# Changing a nanobody against the aphid signal recognition particle 9 kDa protein

The target was the signal recognition particle 9 kDa protein of Aphidinae: MYLKTWKEFETASYNLLLKDPTRVRCTMKYCHSESTVQLKVTDDISCLQFKTSDIQNVKKIEVFYATIMKQITSNEL

The starting binder was a nanobody (VHH): QVQLQESGGGLVQAGGSLRLSCVASGRISSDRAAVWFRQAPGKERKFVAAIRRSRTIYAESVKGRFTISRDNAKNTVHLQMNSLKPEDTAVYYCHSIDDDPDDNYWGKGTQVTVSS

This is the structural model for those sequences.
Amino acid sequence: MYLKTWKEFETASYNLLLKDPTRVRCTMKYCHSESTVQLKVTDDISCLQFKTSDIQNVKKIEVFYATIMKQITSNEL
Amino acid sequence: QVQLQESGGGLVQAGGSLRLSCVASGRISSDRAAVWFRQAPGKERKFVAAIRRSRTIYAESVKGRFTISRDNAKNTVHLQMNSLKPEDTAVYYCHSIDDDPDDNYWGKGTQVTVSS
Repeated sequence: MYLKTWKEFETASYNLLLKDPTRVRCTMKYCHSESTVQLKVTDDISCLQFKTSDIQNVKKIEVFYATIMKQITSNEL
Repeated sequence: QVQLQESGGGLVQAGGSLRLSCVASGRISSDRAAVWFRQAPGKERKFVAAIRRSRTIYAESVKGRFTISRDNAKNTVHLQMNSLKPEDTAVYYCHSIDDDPDDNYWGKGTQVTVSS
């Protein structure tokens, strides 16, 4: 499911992590030809997606991705 | 239906502490996540911390300084803020979320000002 705003995507992603971080996966794809970044967060039940070509979103996407990956890897230990 | 009310904001010197509270006026399931966001003037709203049951997530910029906690008996979520910096100056918002985005609740915010 593509979410229309960053706030909706971010909060829904944290909700999935808080339910069960061991089931969550996060991927980030860059499409060079369209200059777009796509994020996907899933627990194999829900699939949350956000896509943007706005360079102003790149910084907050990087911060978000780092935060999410720390949560995923910390709970795997 | 449910109203969230933040309190505990104020003016504090750098290095000081504040404790924010978010109280729900109606029934909220203990299974819902509670989230703190903050927004500095002219900036976008940024994630601070979240809690659901015993699980917590912190933004890297506050990890080790802020602690989120929940008192289900009082329908209250707290944000203990220690070692405050001028960069923490913002309006802090409380948010309650679950799987349905239409069933999400926001507070009106409480101002935190950290002077150098």

The site was largely helical, spanning target Lys7 to Pro21 and parts of Lys59 to Asn75. Numbering is sequential along each chain and follows no antibody scheme. Initially, the binder's framework residues Phe37 and Phe47 rested on target Thr11 and Tyr14. Of its three binding loops, CDR2 gathered around target Leu18, while CDR3 reached target Thr11, Asn15 and Lys19.

All structures and effects on binding were inferred from a predictive model, and none was measured. Each round altered the incumbent, the best design up to that point.

Round 1. When R52K and D99F were introduced, binding was predicted to weaken. Binder Arg52 had lain against target Leu18 and Lys19, while binder Asp99 had hydrogen-bonded to target Asn15 and formed a salt bridge with target Lys19. Phenylalanine can make neither polar interaction, a possible cause, but the variant could not be placed reliably. The starting design remained the incumbent.

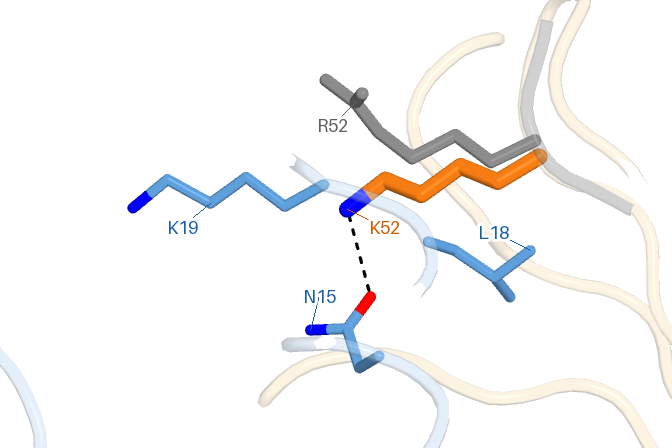
R52K near target Asn15, Leu18 and Lys19, with the old side chain gray, the new one orange and target residues blue. In every panel, a dashed line is a polar contact in that particular model; the text follows the consensus of the predictions, so the two can differ.

Round 2. By the model's account, R52Y, I97L, D98N and D99E likely diminished binding greatly. Binder Ile97 and Asp99 had both met target Asn15, and even conservative replacements alter branching and reach. With no trustworthy pose, however, the loss could not be traced to any one change, and all were dropped.

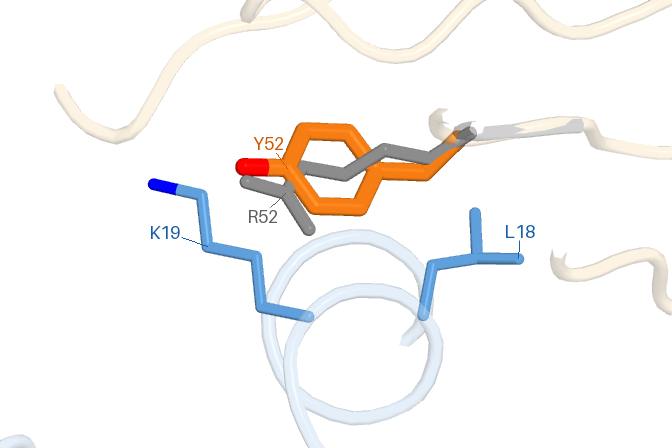
R52Y beside target Leu18 and Lys19.

Round 3. The variant carrying R52N and D100E was expected to bind more readily than the incumbent, and replaced it. The binder's shorter, neutral Asn52 kept contact with target Leu18 but left target Lys19, perhaps relieving repulsion between positive charges. Binder position 100 had no stable contact before or after, though its contribution was not tested separately. Elsewhere, binder Glu44 traded a salt bridge with target Lys60 for contact with target Lys59.

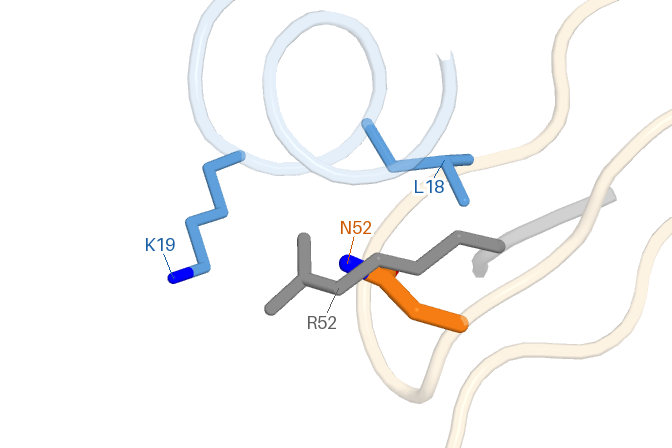
R52N with target Leu18 and Lys19.

Round 4. According to the structural model, A33S and I57L increased binding, and both were carried forward. Binder Ala33 had only grazed target Asn15, whereas serine, with its hydroxyl, made a hydrogen bond to it. Binder Leu57 covered target Leu17 and Leu18 as isoleucine had, and binder Val35 gained contact with target Tyr14. Either the new bond or a better hydrophobic fit could have helped.

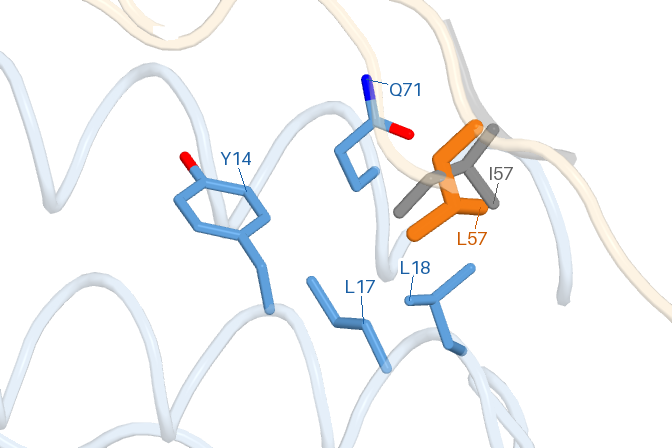
I57L among target Tyr14, Leu17, Leu18 and Gln71.

Round 5. V35I, R55G, Y58D and N104D amounted to a large predicted setback, and the incumbent stood. Binder Arg55 had stretched across target Leu18 and Pro21 and hydrogen-bonded to that leucine's backbone. Glycine has no side chain for either job. The other changes may have hurt too, since the model found no dependable placement to examine.

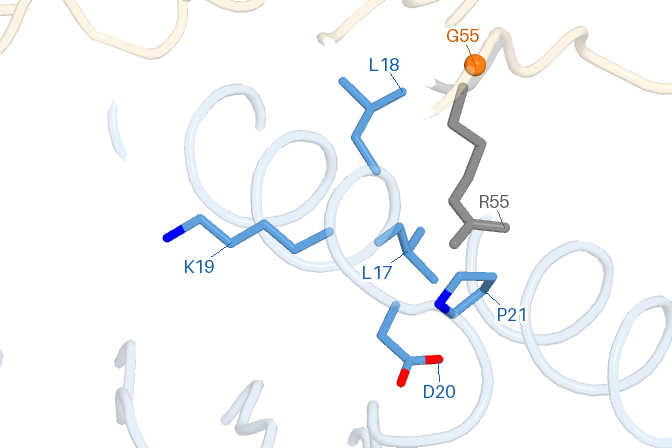
R55G laid onto the earlier design's pose, with target Leu17 through Pro21.

Round 6. With N52Y, R55F, A59H and H95T introduced, predicted binding weakened sharply, and none was kept. Binder Asn52 and Arg55 had hydrogen-bonded to the backbone of target Leu18, and binder His95 to target Thr11. The replacements may have disrupted these bonds, but the new pose was too uncertain to tell.

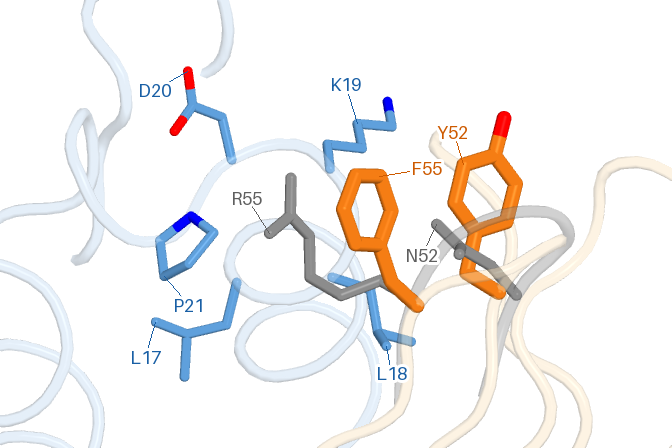
R55F and N52Y laid onto the earlier design's pose, with target Leu17 through Pro21.

Round 7. The model suggested that H95D and D103S together had little effect on binding, so the incumbent stayed. Binder Asp95 formed a salt bridge with target Lys7 but lacked histidine's hydrogen bond to target Thr11, and binder Ser103 merely brushed target Thr5. Binder Val35 also left target Tyr14. The gains and losses plausibly cancelled.

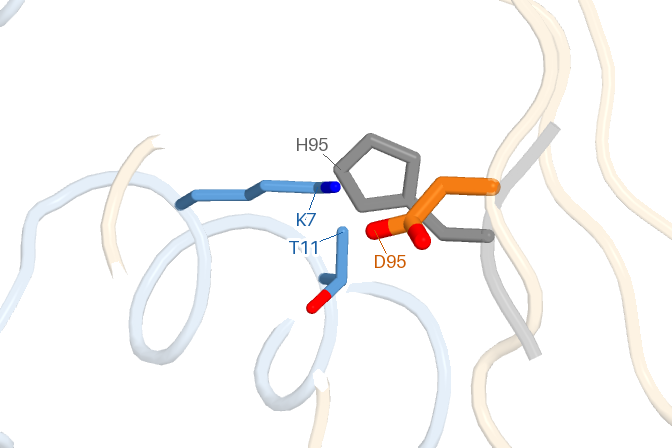
H95D beside target Lys7 and Thr11.

Round 8. The N52S and I97S variant was predicted to bind less readily than the incumbent and was set aside. Binder Ser52 still touched target Leu18 but lost the bond to its backbone. Binder Ser97 hydrogen-bonded to target Asn15, where isoleucine had covered target Thr11, Ala12 and Asn15. The new bond apparently did not repay the losses, perhaps because polar groups must give up bonds to water before pairing.

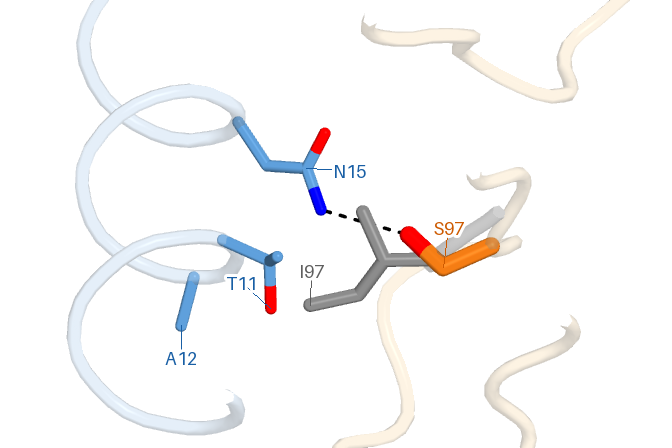
I97S near target Thr11, Ala12 and Asn15.

Round 9. In the structural model, N52R, L57V, D102S and N104F decreased binding, leaving the incumbent in place. Binder Arg52 again put a positive charge beside target Lys19, and the binder's smaller Val57 lost target Leu17 while meeting target Tyr14 and Gln71. Binder Phe104 gained a footing on target Glu8, Thr11 and Ala12, but binder Val35 and Phe37 left target Tyr14. New contacts in one place thus came with losses in another.

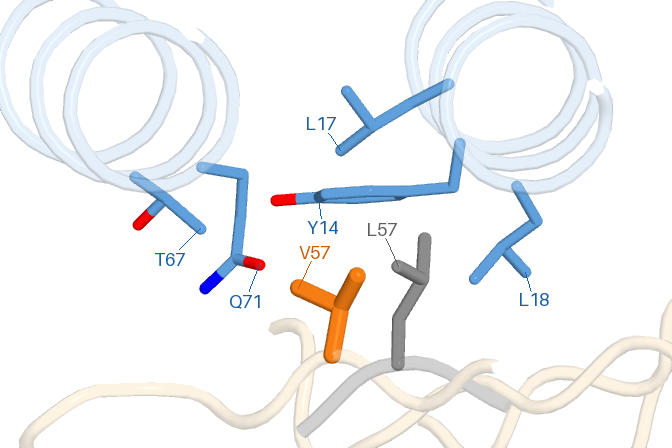
L57V among target Tyr14, Leu17, Leu18, Thr67 and Gln71.

Round 10. Y58F, H95D, I97Y and N104D added up to a predicted improvement and gave a new incumbent. Binder Asp95 now had both the salt bridge to target Lys7 and the hydrogen bond to target Thr11. Binder Tyr97 lay over target Ala12 and Asn15, and binder Asp104 reached target Thr5. Binder Phe58 kept a backbone hydrogen bond to target Gln71, which needs no side-chain hydroxyl. Comparison with round 7 suggested that the value of Asp95 depended on its neighbours.

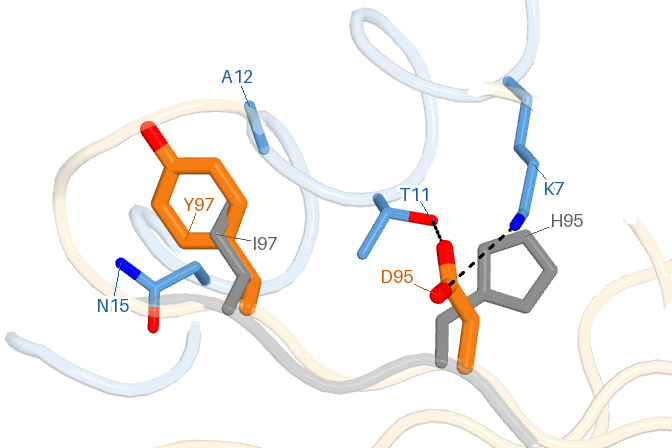
I97Y and H95D with target Lys7, Thr11, Ala12 and Asn15.

Round 11. Once R55F and D103E were introduced, binding was predicted to fall steeply, and the pair was discarded. Binder Arg55 had hydrogen-bonded to the backbone of target Leu18 and Lys19, which a phenyl ring cannot do. Binder Asp103 had scarcely met target Lys7, making the arginine's loss the likelier cause, though no reliable pose emerged.

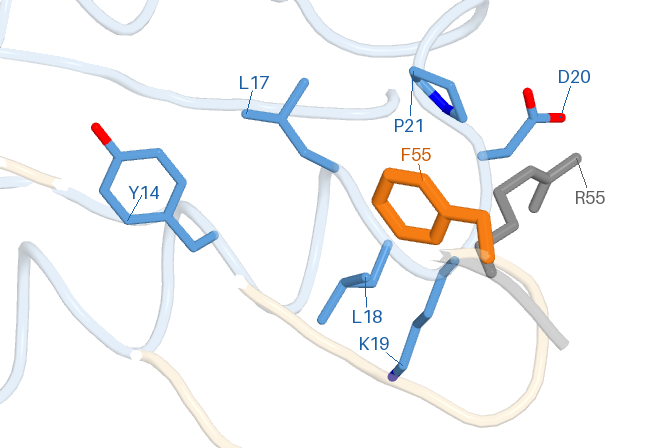
R55F laid onto the earlier design's pose, with target Tyr14 and Leu17 through Pro21.

Round 12. Judging from the model, R55Y and Y105E likely diminished binding severely, and the incumbent held. Binder Tyr55 touched target Leu18 but lost the backbone bonds and target Pro21. Carbonyls at a helix's end often lack partners, which may explain why a long, positive hydrogen-bond donor suited this spot. Binder position 105 also lost its backbone bond to target Lys7, so the cost may have been shared.

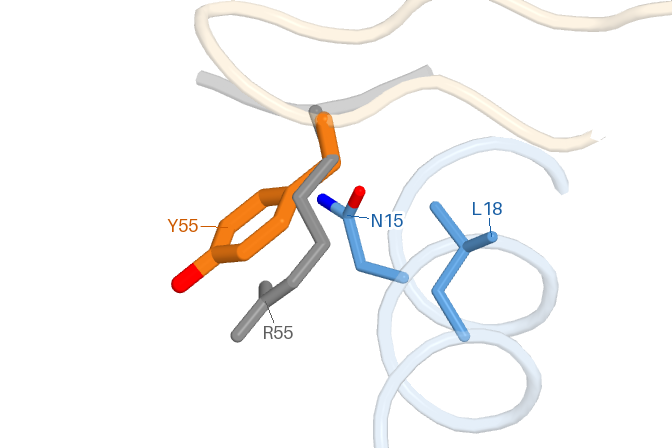
R55Y near target Asn15 and Leu18, with the old binder laid onto the new pose.

Round 13. The variant with N52F, Y97I, D104E and Y105A was expected to bind far less readily and was not retained. Binder Phe52 met target Leu18 and Lys19, Ile97 exchanged target Ala12 for target Thr11, and Glu104 lost target Thr5. Binder Ala105 preserved the backbone bond to target Lys7, but binder Asp95 lost its hydrogen bond to target Thr11. These modest shifts did not fully explain so large a drop.

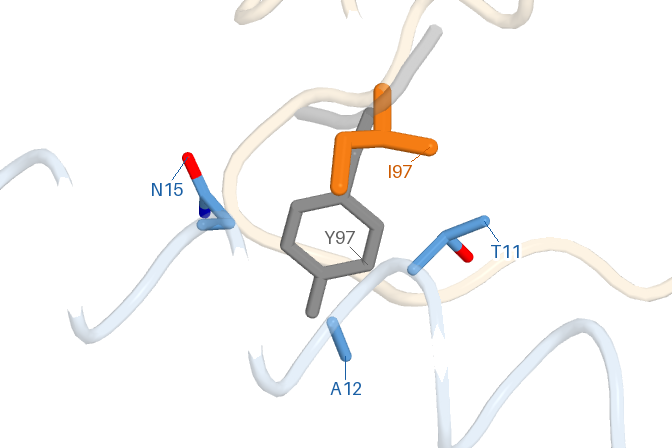
Y97I beside target Thr11, Ala12 and Asn15.

Round 14. According to the model, N52R, D95H, Y97M and D104N greatly decreased binding, so the incumbent remained. Binder His95 and Asn104 had no stable contacts, forfeiting the aspartates' hold on target Lys7, Thr11 and Thr5. Binder Met97 lay on target Thr11 and Asn15, and binder Arg52 returned to target Lys19. The whole binder shifted, its Val35 and Phe37 leaving target Tyr14, possibly because its charges now matched the target's lysines less well.

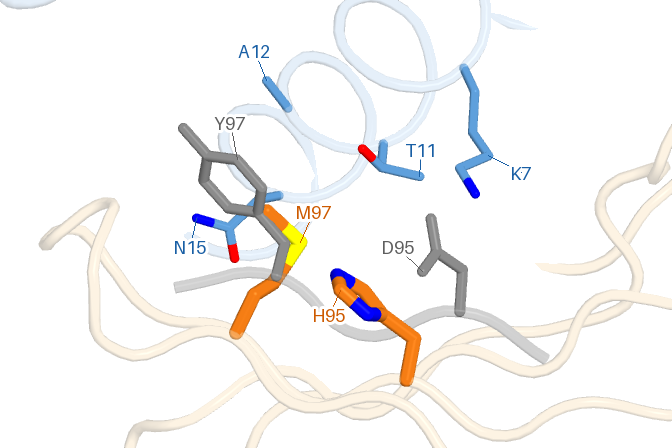
Y97M and D95H with target Lys7, Thr11, Ala12 and Asn15.

Round 15. For R32Y and D102S, the computed result was an improvement, and the variant became the incumbent. Binder Ser102 hydrogen-bonded to target Lys7, where aspartate had made no lasting contact, although binder Tyr105 lost its backbone bond to that lysine. Binder position 32 had no steady contact in either form. Serine offered the more visible explanation, but an indirect effect of R32Y remained possible.

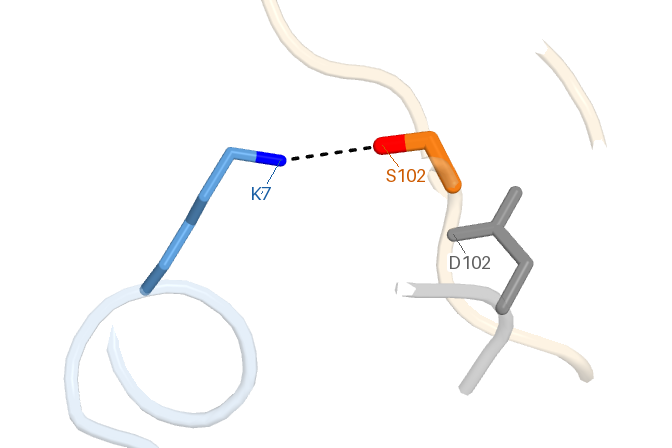
D102S beside target Lys7.

Round 16. When Y32N, L57V, F58Y and D95H were introduced, predicted binding weakened greatly, and all were rejected. Histidine removed the negative charge paired with target Lys7, and valine shortened the side chain covering target Leu17 and Leu18. Both changes had appeared in earlier setbacks, but without a credible pose they remained only suspects.

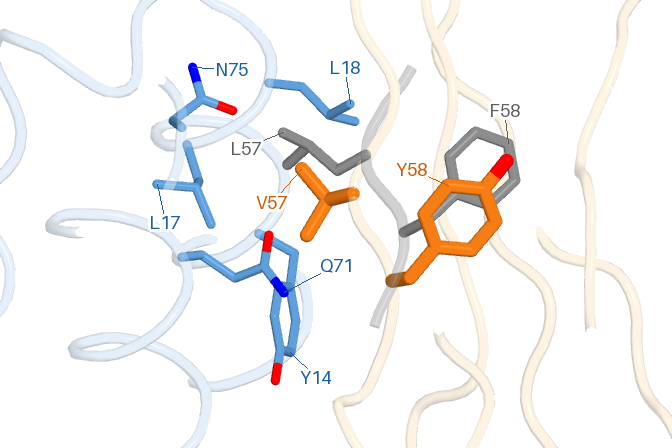
L57V and F58Y near target Tyr14, Leu17, Leu18, Gln71 and Asn75.

Round 17. By the model's estimate, S33T, Y97K, P101F and S102T likely diminished binding, and the incumbent was kept. Binder Thr33 preserved the hydrogen bond to target Asn15, but binder Lys97 gave up tyrosine's contacts with target Ala12 and Asn15. Binder Phe101 only skimmed target Glu8, where proline had rested, and binder Thr102 lost the bond to target Lys7. CDR3 appeared to have loosened its grip.

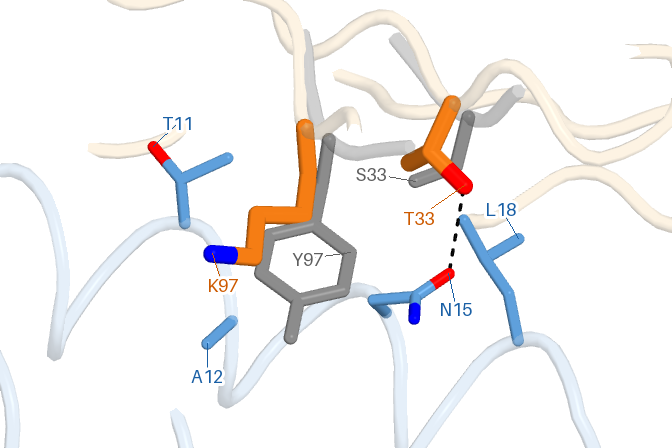
Y97K and S33T with target Thr11, Ala12, Asn15 and Leu18.

The best design overall came from round 15 and was predicted to bind far better than the start. It carried R32Y, A33S, R52N, I57L, Y58F, H95D, I97Y, D100E, D102S and N104D, and its interface was modelled with confidence.

Its sequence was: QVQLQESGGGLVQAGGSLRLSCVASGRISSDYSAVWFRQAPGKERKFVAAINRSRTLFAESVKGRFTISRDNAKNTVHLQMNSLKPEDTAVYYCDSYDDEPSDDYWGKGTQVTVSS

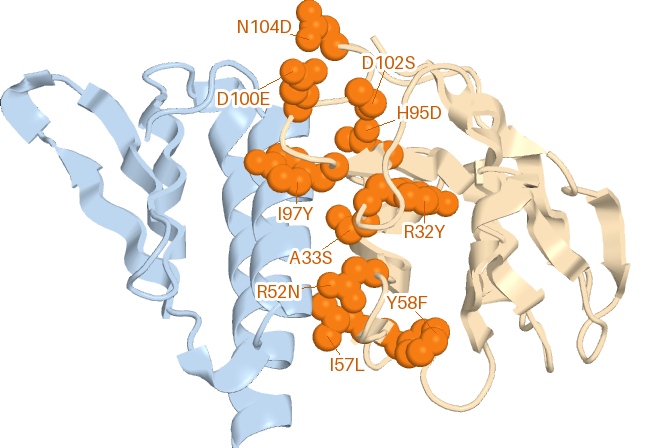
The whole final complex, with the target pale blue, the binder pale orange and side chains that differ from the start as orange spheres.

Because changes always came in groups, the preferences of single positions are inferences. In CDR2, the predictions favored binder Arg55 for bonding to the backbone of target Leu18 and Lys19, a compact, neutral Asn52 beside it, and hydrophobic Leu57 over target Leu17 and Leu18. The favored design also enclosed target Tyr14 with the binder's nonpolar Val35, Phe37 and Phe47, and offered target Asn15 a small hydroxyl side chain, binder Ser33. In CDR3, the predictions favored aromatic Tyr97 over target Ala12 and Asn15, together with binder Asp95 and Ser102 as acidic and polar partners for target Lys7.

The predictions argued most consistently against replacing binder Arg55 with glycine or an aromatic residue. They also disfavored variants with positive or bulky residues at binder position 52, valine at 57, serine or lysine at 97, or a return to histidine at 95 once aspartate had paired with target Lys7.